User: How does this starting antibody Fv sit on its target, a CoA-binding domain-containing protein from Bacillota?

Target: MDYVEEALKRKVWAVVGATDTKEKFGYKIYKNLKLSGYTVYPVNPHYQSVDGDICYESLLKLPVLPEVVDMVVSPKIGDKFVEEAAKLGVDIIWFQPGAESEELVNKAKNLGLNVVYNTCVMIESDKRK

Starting design: VH: QVQLVQSGAEVKKPGSSVKVSCKASGGNFRISGIHWVRQAPGQGLEWMGGILPLFDSTDYNQRFKGRVTITADESTSTAYMELSSLRSEDTAVYYCARAESEFVDGLGLQYWGQGTLVTVSS VL: DIVMTQTPLSLSVTPGQPASISCRSSQSLPNGGEPIVVHWYLQKPGQSPQLLIYFVSDRASGVPDRFSGSGSGTDFTLKISRVEAEDVGVYYCMQSLLLPLTFGQGTKLEIK

In silico complex, binder last:
């Protein structure tokens, strides 16, 4: 099943690992999704704001249910956010390259999440313009 | 298993150029950053630059003032570093090194090639 | 450029004794919402550098638990609880927050 197409059709996203450091992919991806017209929430327990937007310490604290969770953190850090996404019933979880592990992908699938990995959201979005 | 195999040692004259190759096996070449680090005899490590093949994007250490060109060939999973206008102080071992992914705050340079000695002498 | 300054530049240690290496950055390295990107490498004699510690304190695969890292802000430390003969080599810290990537000068560890 190709969940890339399904994810890009959704409107409400959360970026776990969004940062305010412009050289990092957590910033680049967050900014790119906003500029592409998505409603995007930054999730990072160590930031109060990212790119001028309120940043949330967890998925559980978001004001709305995200349809897609984009993971831009190591598998070790991402483990708890996979659990949060599953508790919330998030539709799709997308691991950016390096955010996944075999164990974490299997965990996400076993918790009922639709999983995308081994590809970058910015590249896939560009292909479909 | 990720492995990086570099081209062999070279002896060059001042003013010439050298191009060192770094063939990667294992892992996903497109999403991994390939970096070049040199070590002059008895000295420490100096980052020269890197490439992320997925975006064909390069970054260079300004200390080299445009003398370094880094490229990648996805079809052969090979990165190249070319250093031009060679000087005697460019005598060093040149390493390629690879991060598992550049997307997740760089897990460090986890995999290193065997090094390529470049000797610049007249 | 962020300068990474290591102390000491040289250590001579009796086997079984602890060792500690300091790395200081010229500017604070952020702790805000992402792992601090300070890493440690060991270059054994005649070998390529190998990753020892990443993100300040996480051991790379196959690295014994006698190696530990800590630190924040500008001050980072690598500790070896009990030095063994195979630990001989040059240790480097490195930051990957800003380009250019920069290494400390190296600390040579020798066995007495």
């Amino acid at each position: 099943m190709d969940y890339v197409e399904e994810a890009l059709k959704r409107k409400v996203w959360a970026v776990v690992g969004a940062t305010d450091t412009k050289e990092k992919f957590g910033y680049k991806i967050y900014k790119n999704l906003k500029l592409s017209g998505y409603t995007v929430y930054p999730v990072n327990p160590h930031y109060q704001s990212v790119d001028g937007d309120i940043c949330y310490e967890s998925l559980l604290k978001l004001p709305v249910l995200p349809e897609v969770v984009d993971m831009v953190v190591s598998p070790k850090i991402g483990d708890k956010f996979v659990e949060e996404a599953a508790k919330l019933g998030v539709d799709i979880i997308w691991f950016q390259p390096g955010a996944e592990s075999e164990e974490l992908v299997n965990k996400a699938k076993n918790l009922g999440l639709n999983v995308v990995y081994n590809t970058c959201v910015m590249i896939e979005s560009d292909k479909r313009k | 298993q990720v492995q990086l195999v570099q081209s062999g040692a070279e002896v060059k004259k001042p003013g010439s150029s050298v191009k060192v190759s770094c063939k990667a096996s294992g892992g996903n070449f497109r999403i991994s950053g390939i970096h070049w680090v040199r070590q002059a005899p008895g000295q420490g490590l100096e980052w020269m630059g890197g490439i992320l093949p997925l975006f064909d994007s390069t970054d260079y250490n300004q200390r080299f003032k445009g003398r370094v060109t880094i490229t990648a060939d996805e079809s052969t999973s090979t990165a190249y570093m070319e250093l031009s206008s060679l000087r005697s102080e460019d005598t060093a071992v040149y390493y390629c090194a690879r991060a598992e992914s550049e997307f997740v705050d760089g897990l460090g340079l986890q995999y290193w090639g065997q090094g390529t000695l470049v000797t610049v002498s007249s | 450029d962020i300068v990474m300054t290591q102390t000491p530049l040289s250590l001579s240690v009796t086997p079984g004794q602890p060792a500690s290496i300091s790395c200081r950055s010229s500017q604070s390295l952020p702790n805000g919402g992402e792992p601090i990107v300070v890493h440690w490498y060991l270059q054994k004699p005649g070998q390529s550098p190998q990753l020892l510690i990443y993100f300040v304190s996480d051991r790379a695969s196959g690295v014994p638990d006698r190696f530990s890292g800590s630190g924040s802000g500008t001050d980072f430390t690598l500790k070896i609880s009990r030095v063994e003969a195979e630990d001989v080599g040059v240790y480097y810290c490195m930051q990957s927050l800003l380009l250019p990537l920069t290494f400390g000068q190296g600390t040579k560890l020798e066995i007495k």

Advisor: Every structure and effect here is computed, not measured, and numbering runs sequentially along each chain.

In heavy-chain CDR-H3, Phe103 rests on target Phe25, Pro97 and Cys120, Val104 nestles against target loops, Asp105 pairs with target Lys24, and Ser101 hydrogen-bonds to the backbone of target Pro97. Heavy-chain Leu52, Leu54 and Phe55 together cover target Phe25 and Ile123. Light-chain Pro35 touches target Ile77, and light-chain Asp58 forms a salt bridge with target Lys76.

User: What does the first step, heavy-chain V104M, do?

Advisor: The valine fits against target Val73, Ser74, Gly98 and Ala99. Methionine is expected to reduce affinity, so the starting design remains the current lead. No reliable pose emerges, but the longer side chain may overfill a tight space.

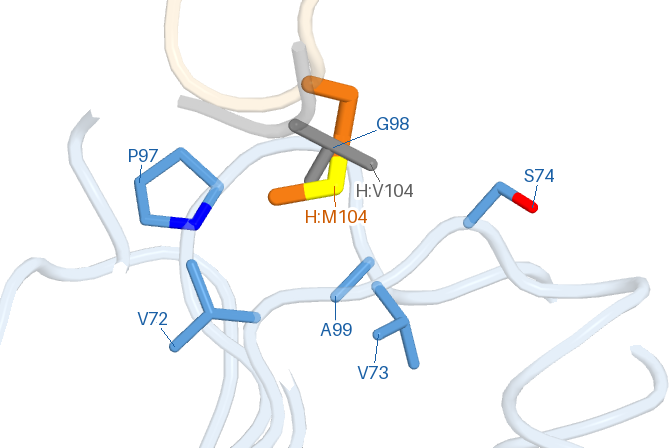
Heavy-chain V104M near target Val73, Ser74, Gly98 and Ala99, with the old side chain gray, the new one orange and target residues blue. Throughout, dashed lines are the polar contacts of just the one model drawn; only those that persist from model to model count as bonds in the text.

User: What about heavy-chain F103E + D105Y?

Advisor: Phe103 lies on target Phe25, Pro97 and Cys120, while Asp105 salt-bridges to target Lys24. The pair brings a predicted loss and is dropped. The pose is uncertain. Putting charge on a nonpolar patch and removing a salt bridge could both hurt, but this step cannot separate them.

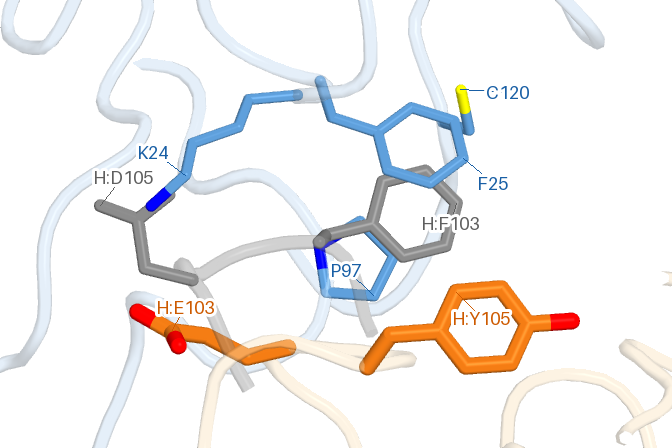
Heavy-chain F103E + D105Y, overlaid on the earlier pose, with target Lys24, Phe25, Pro97 and Cys120.

User: And heavy-chain F55L?

Advisor: This CDR-H2 ring contacts target Phe25 and Ile123. Predicted affinity is essentially unchanged, so phenylalanine stays. Leucine reaches both residues, suggesting that a nonpolar side chain suffices without being aromatic.

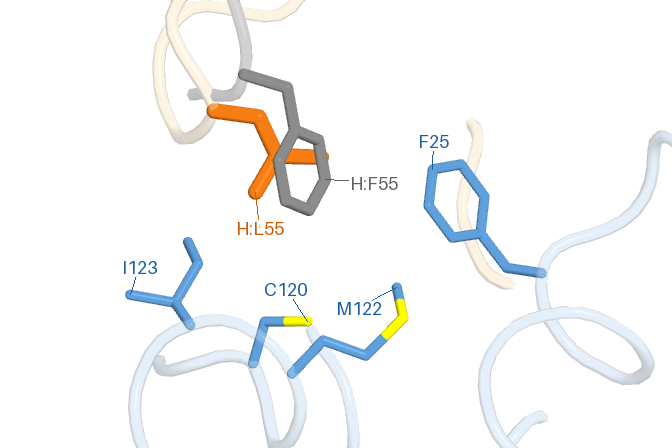
Heavy-chain F55L beside target Phe25, Met122 and Ile123.

User: How does light-chain V38P fare?

Advisor: Val38, in CDR-L1, has no lasting target contact. The substitution is expected to enhance affinity and joins the current lead. Proline makes no steady contact either, but the pose shifts. Heavy-chain Leu107 meets target Gly98, light-chain Ile36 meets target Lys76, and the light-chain Gly32 backbone hydrogen-bonds to target His46, while light-chain Pro35 leaves target Ile77. Proline restricts backbone motion, so it may act by reshaping the loop.

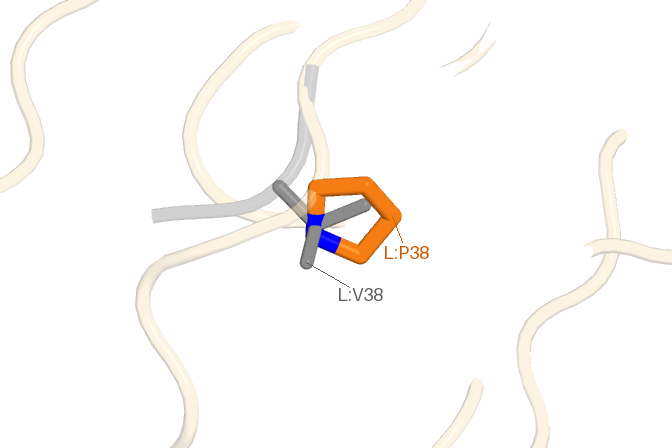
Light-chain V38P, with the old binder overlaid on the new pose and no target residue near enough to draw.

User: What happens with heavy-chain V104G?

Advisor: The valine now sits against target Val72, Val73, Gly98 and Ala99. Glycine gives a large predicted loss and is discarded. There is no dependable pose, but removing the side chain probably leaves that space empty and loosens the loop.

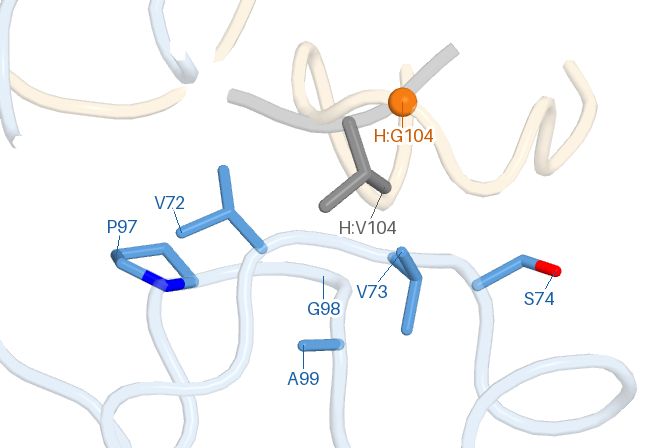
Heavy-chain V104G, overlaid on the earlier pose, with target Val72, Val73, Gly98 and Ala99.

User: And heavy-chain D105R?

Advisor: The aspartate lies along target Lys24 and pairs with its charge. Arginine is expected to reduce affinity sharply, so aspartate stays. The variant cannot be placed confidently, but the likely cause is a bulky positive group facing the positive lysine.

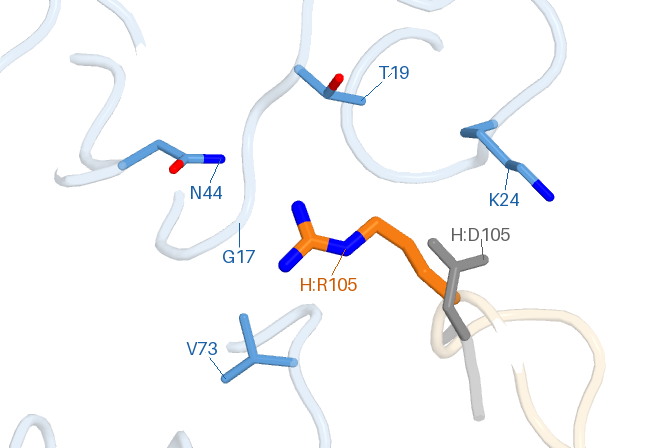
Heavy-chain D105R near target Thr19, Lys24 and Asn44.

User: What comes of light-chain V37I + F55S?

Advisor: Val37, in CDR-L1, has no stable target contact. Phe55, in CDR-L2, leans on target Ser74, Pro75 and Lys76, with a backbone hydrogen bond to that lysine. The result is a predicted gain, and both substitutions carry forward.

Neither new residue holds the target steadily. The light-chain Ser96 backbone gains a hydrogen bond to target Lys24, while packing is lost between heavy-chain Ser101 and target Pro97, and between light-chain Ile36 and target Lys76. These contacts do not clearly explain the gain, and neither substitution can be credited alone.

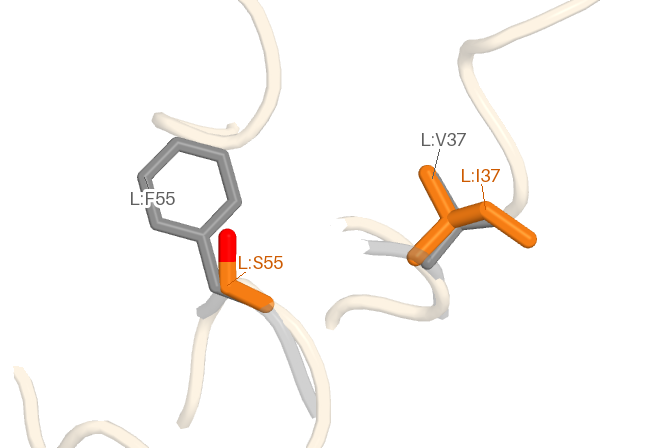
Light-chain V37I + F55S, with the old binder overlaid on the new pose and no target residue within drawing range.

User: What does heavy-chain L52R do?

Advisor: This CDR-H2 leucine rests against target Phe25. Arginine is expected to reduce affinity and is not kept. It still reaches the ring, so the cost may come from placing charge beside a nonpolar surface.

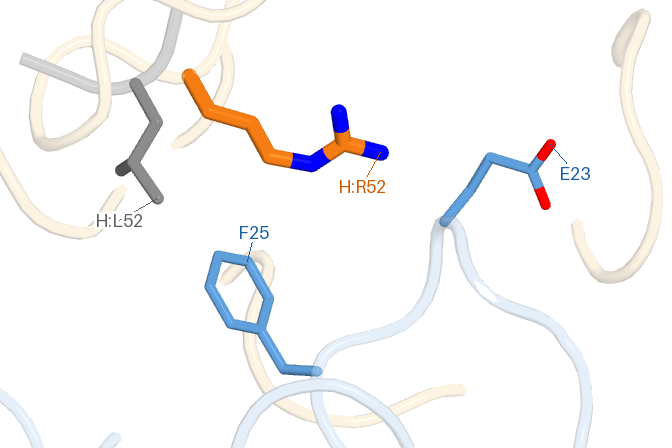
Heavy-chain L52R beside target Glu23 and Phe25.

User: How about light-chain S96T?

Advisor: This CDR-L3 serine bonds to target Lys24 through its backbone. Modelled affinity holds about level, and serine stays. Threonine keeps the bond, presumably because it does not involve the side chain.

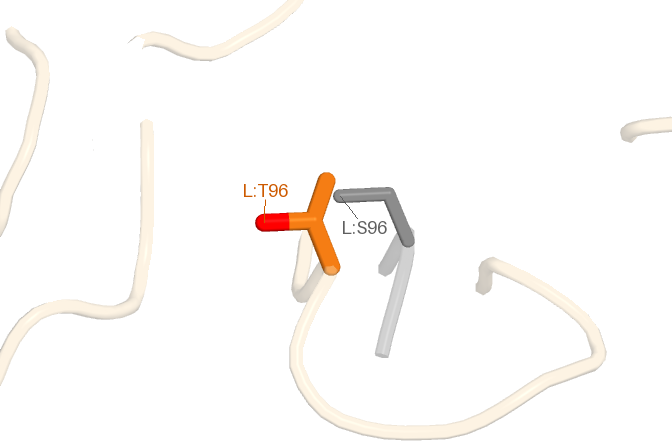
Light-chain S96T, with no target residue close enough to show.

User: And heavy-chain S101G?

Advisor: The serine hydrogen-bonds to the backbone of target Pro97. This step is a predicted loss, leaving the current lead in place. Glycine only grazes target Pro97 and Gly98, and the bond from light-chain Ser96 to target Lys24 also disappears. The Ser101 hydroxyl probably helps hold CDR-H3 in position.

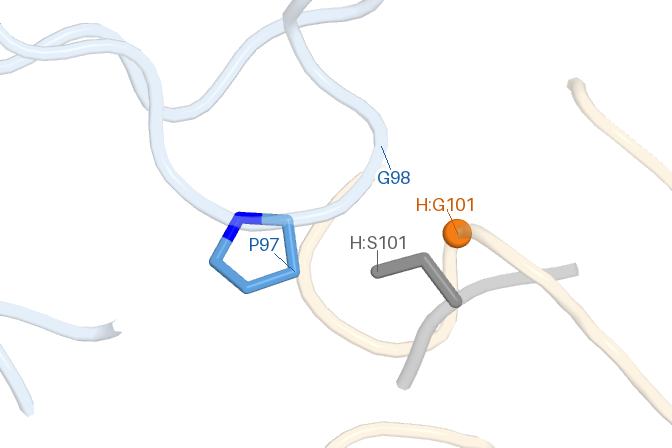
Heavy-chain S101G beside target Pro97 and Gly98.

User: What about light-chain N31F?

Advisor: This CDR-L1 asparagine just brushes target His46 and Tyr47. No real change in affinity is predicted, so it stays. Phenylalanine makes equally faint contact, apparently failing to stack on either ring.

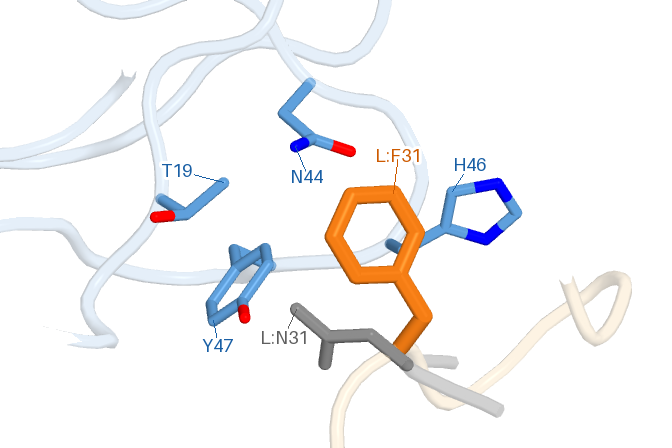
Light-chain N31F near target His46 and Tyr47.

User: How does light-chain G32I compare?

Advisor: The glycine backbone hydrogen-bonds to target His46. Expected affinity is much the same, and glycine is retained. Isoleucine loses that bond and only skims target His46 and Tyr47, suggesting the bond is dispensable.

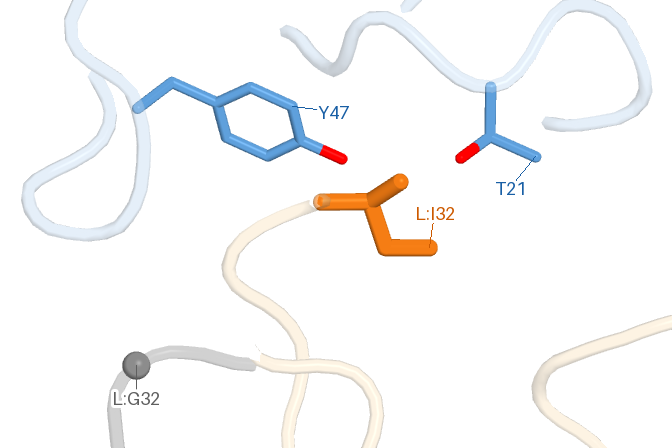
Light-chain G32I near target Thr21 and Tyr47, with the old binder overlaid on the new pose.

User: What happens with light-chain L29N?

Advisor: This CDR-L1 leucine has no persistent target contact. Asparagine is expected to enhance affinity and enters the current lead. It hydrogen-bonds to target Thr21, and light-chain Glu34 gains hydrogen bonds to target Thr19, Thr21 and Tyr47. The amide likely suits this hydroxyl-rich surface and helps the loop settle against it.

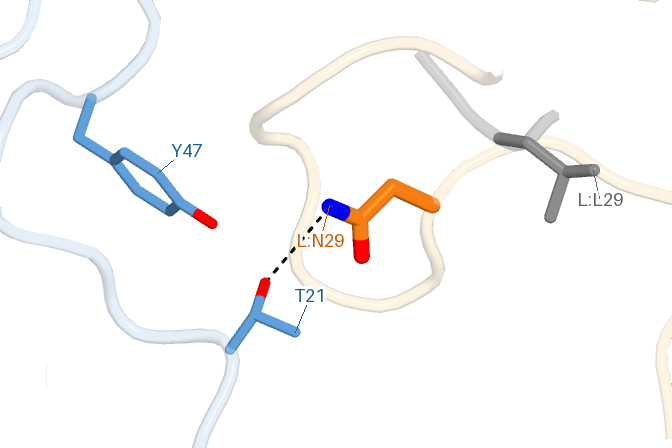
Light-chain L29N beside target Thr21 and Tyr47.

User: And heavy-chain V104S?

Advisor: The valine still contacts target Val72, Val73, Gly98 and Ala99. The predicted loss is large, so serine is rejected. It reaches only target Val73 and Ser74. Target Lys24 gains contact with light-chain Glu34, but loses its packing with heavy-chain Asp105 and its bonds to the light-chain Ser96 and Leu97 backbones. Together with methionine and glycine, this suggests the site needs compact nonpolar bulk.

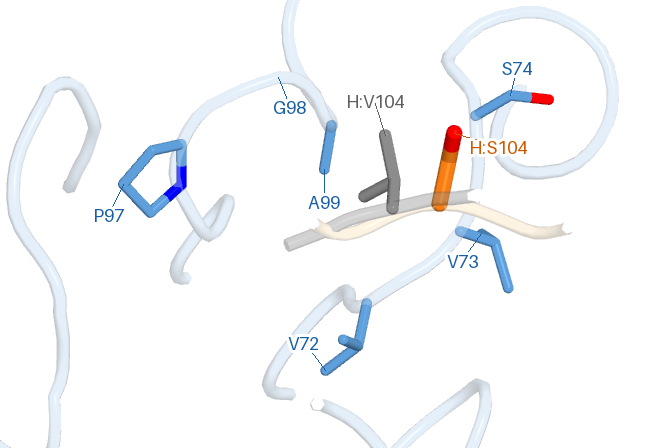
Heavy-chain V104S among target Val72, Val73, Ser74, Gly98 and Ala99.

User: Which design is best overall?

Advisor: The one carrying light-chain L29N + V37I + V38P + F55S, with the heavy chain unchanged. It shows a large predicted gain over the start and a confidently modelled interface.

Final design: VH: QVQLVQSGAEVKKPGSSVKVSCKASGGNFRISGIHWVRQAPGQGLEWMGGILPLFDSTDYNQRFKGRVTITADESTSTAYMELSSLRSEDTAVYYCARAESEFVDGLGLQYWGQGTLVTVSS VL: DIVMTQTPLSLSVTPGQPASISCRSSQSNPNGGEPIIPHWYLQKPGQSPQLLIYSVSDRASGVPDRFSGSGSGTDFTLKISRVEAEDVGVYYCMQSLLLPLTFGQGTKLEIK

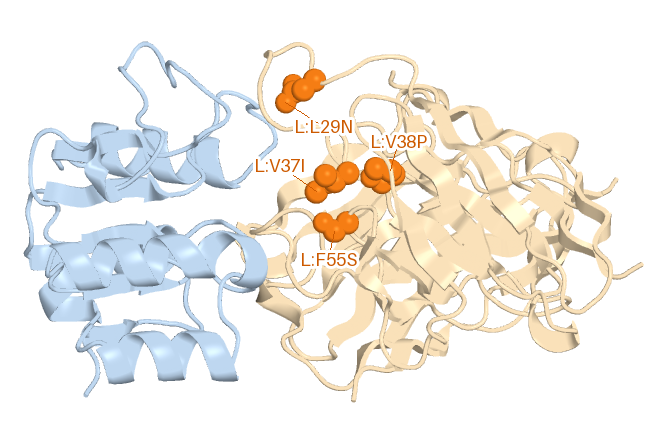
The whole final complex, with the target pale blue, the binder pale orange and side chains differing from the start as orange spheres.

User: What does this target want from a binder?

Advisor: The predictions favor a nonpolar heavy-chain core: compact Val104 against target Val72, Val73, Gly98 and Ala99, with Phe103, Leu52 and either phenylalanine or leucine at 55 around target Phe25. Beside it, they favor a hydroxyl at heavy-chain 101 for the backbone of target Pro97, and an acid at heavy-chain 105 for target Lys24.

On the light chain, they favor polar Asn29 and Glu34 facing the hydroxyls around target Thr21, along with Pro38 and the Ile37 and Ser55 pair, which seem to act indirectly. Extra bulk at light-chain 31, 32 or 96 brings no predicted benefit. The changes they warn against are in the heavy chain: lengthening or shrinking Val104, stripping the Ser101 hydroxyl, reversing the Asp105 charge, or putting charged side chains against target Phe25.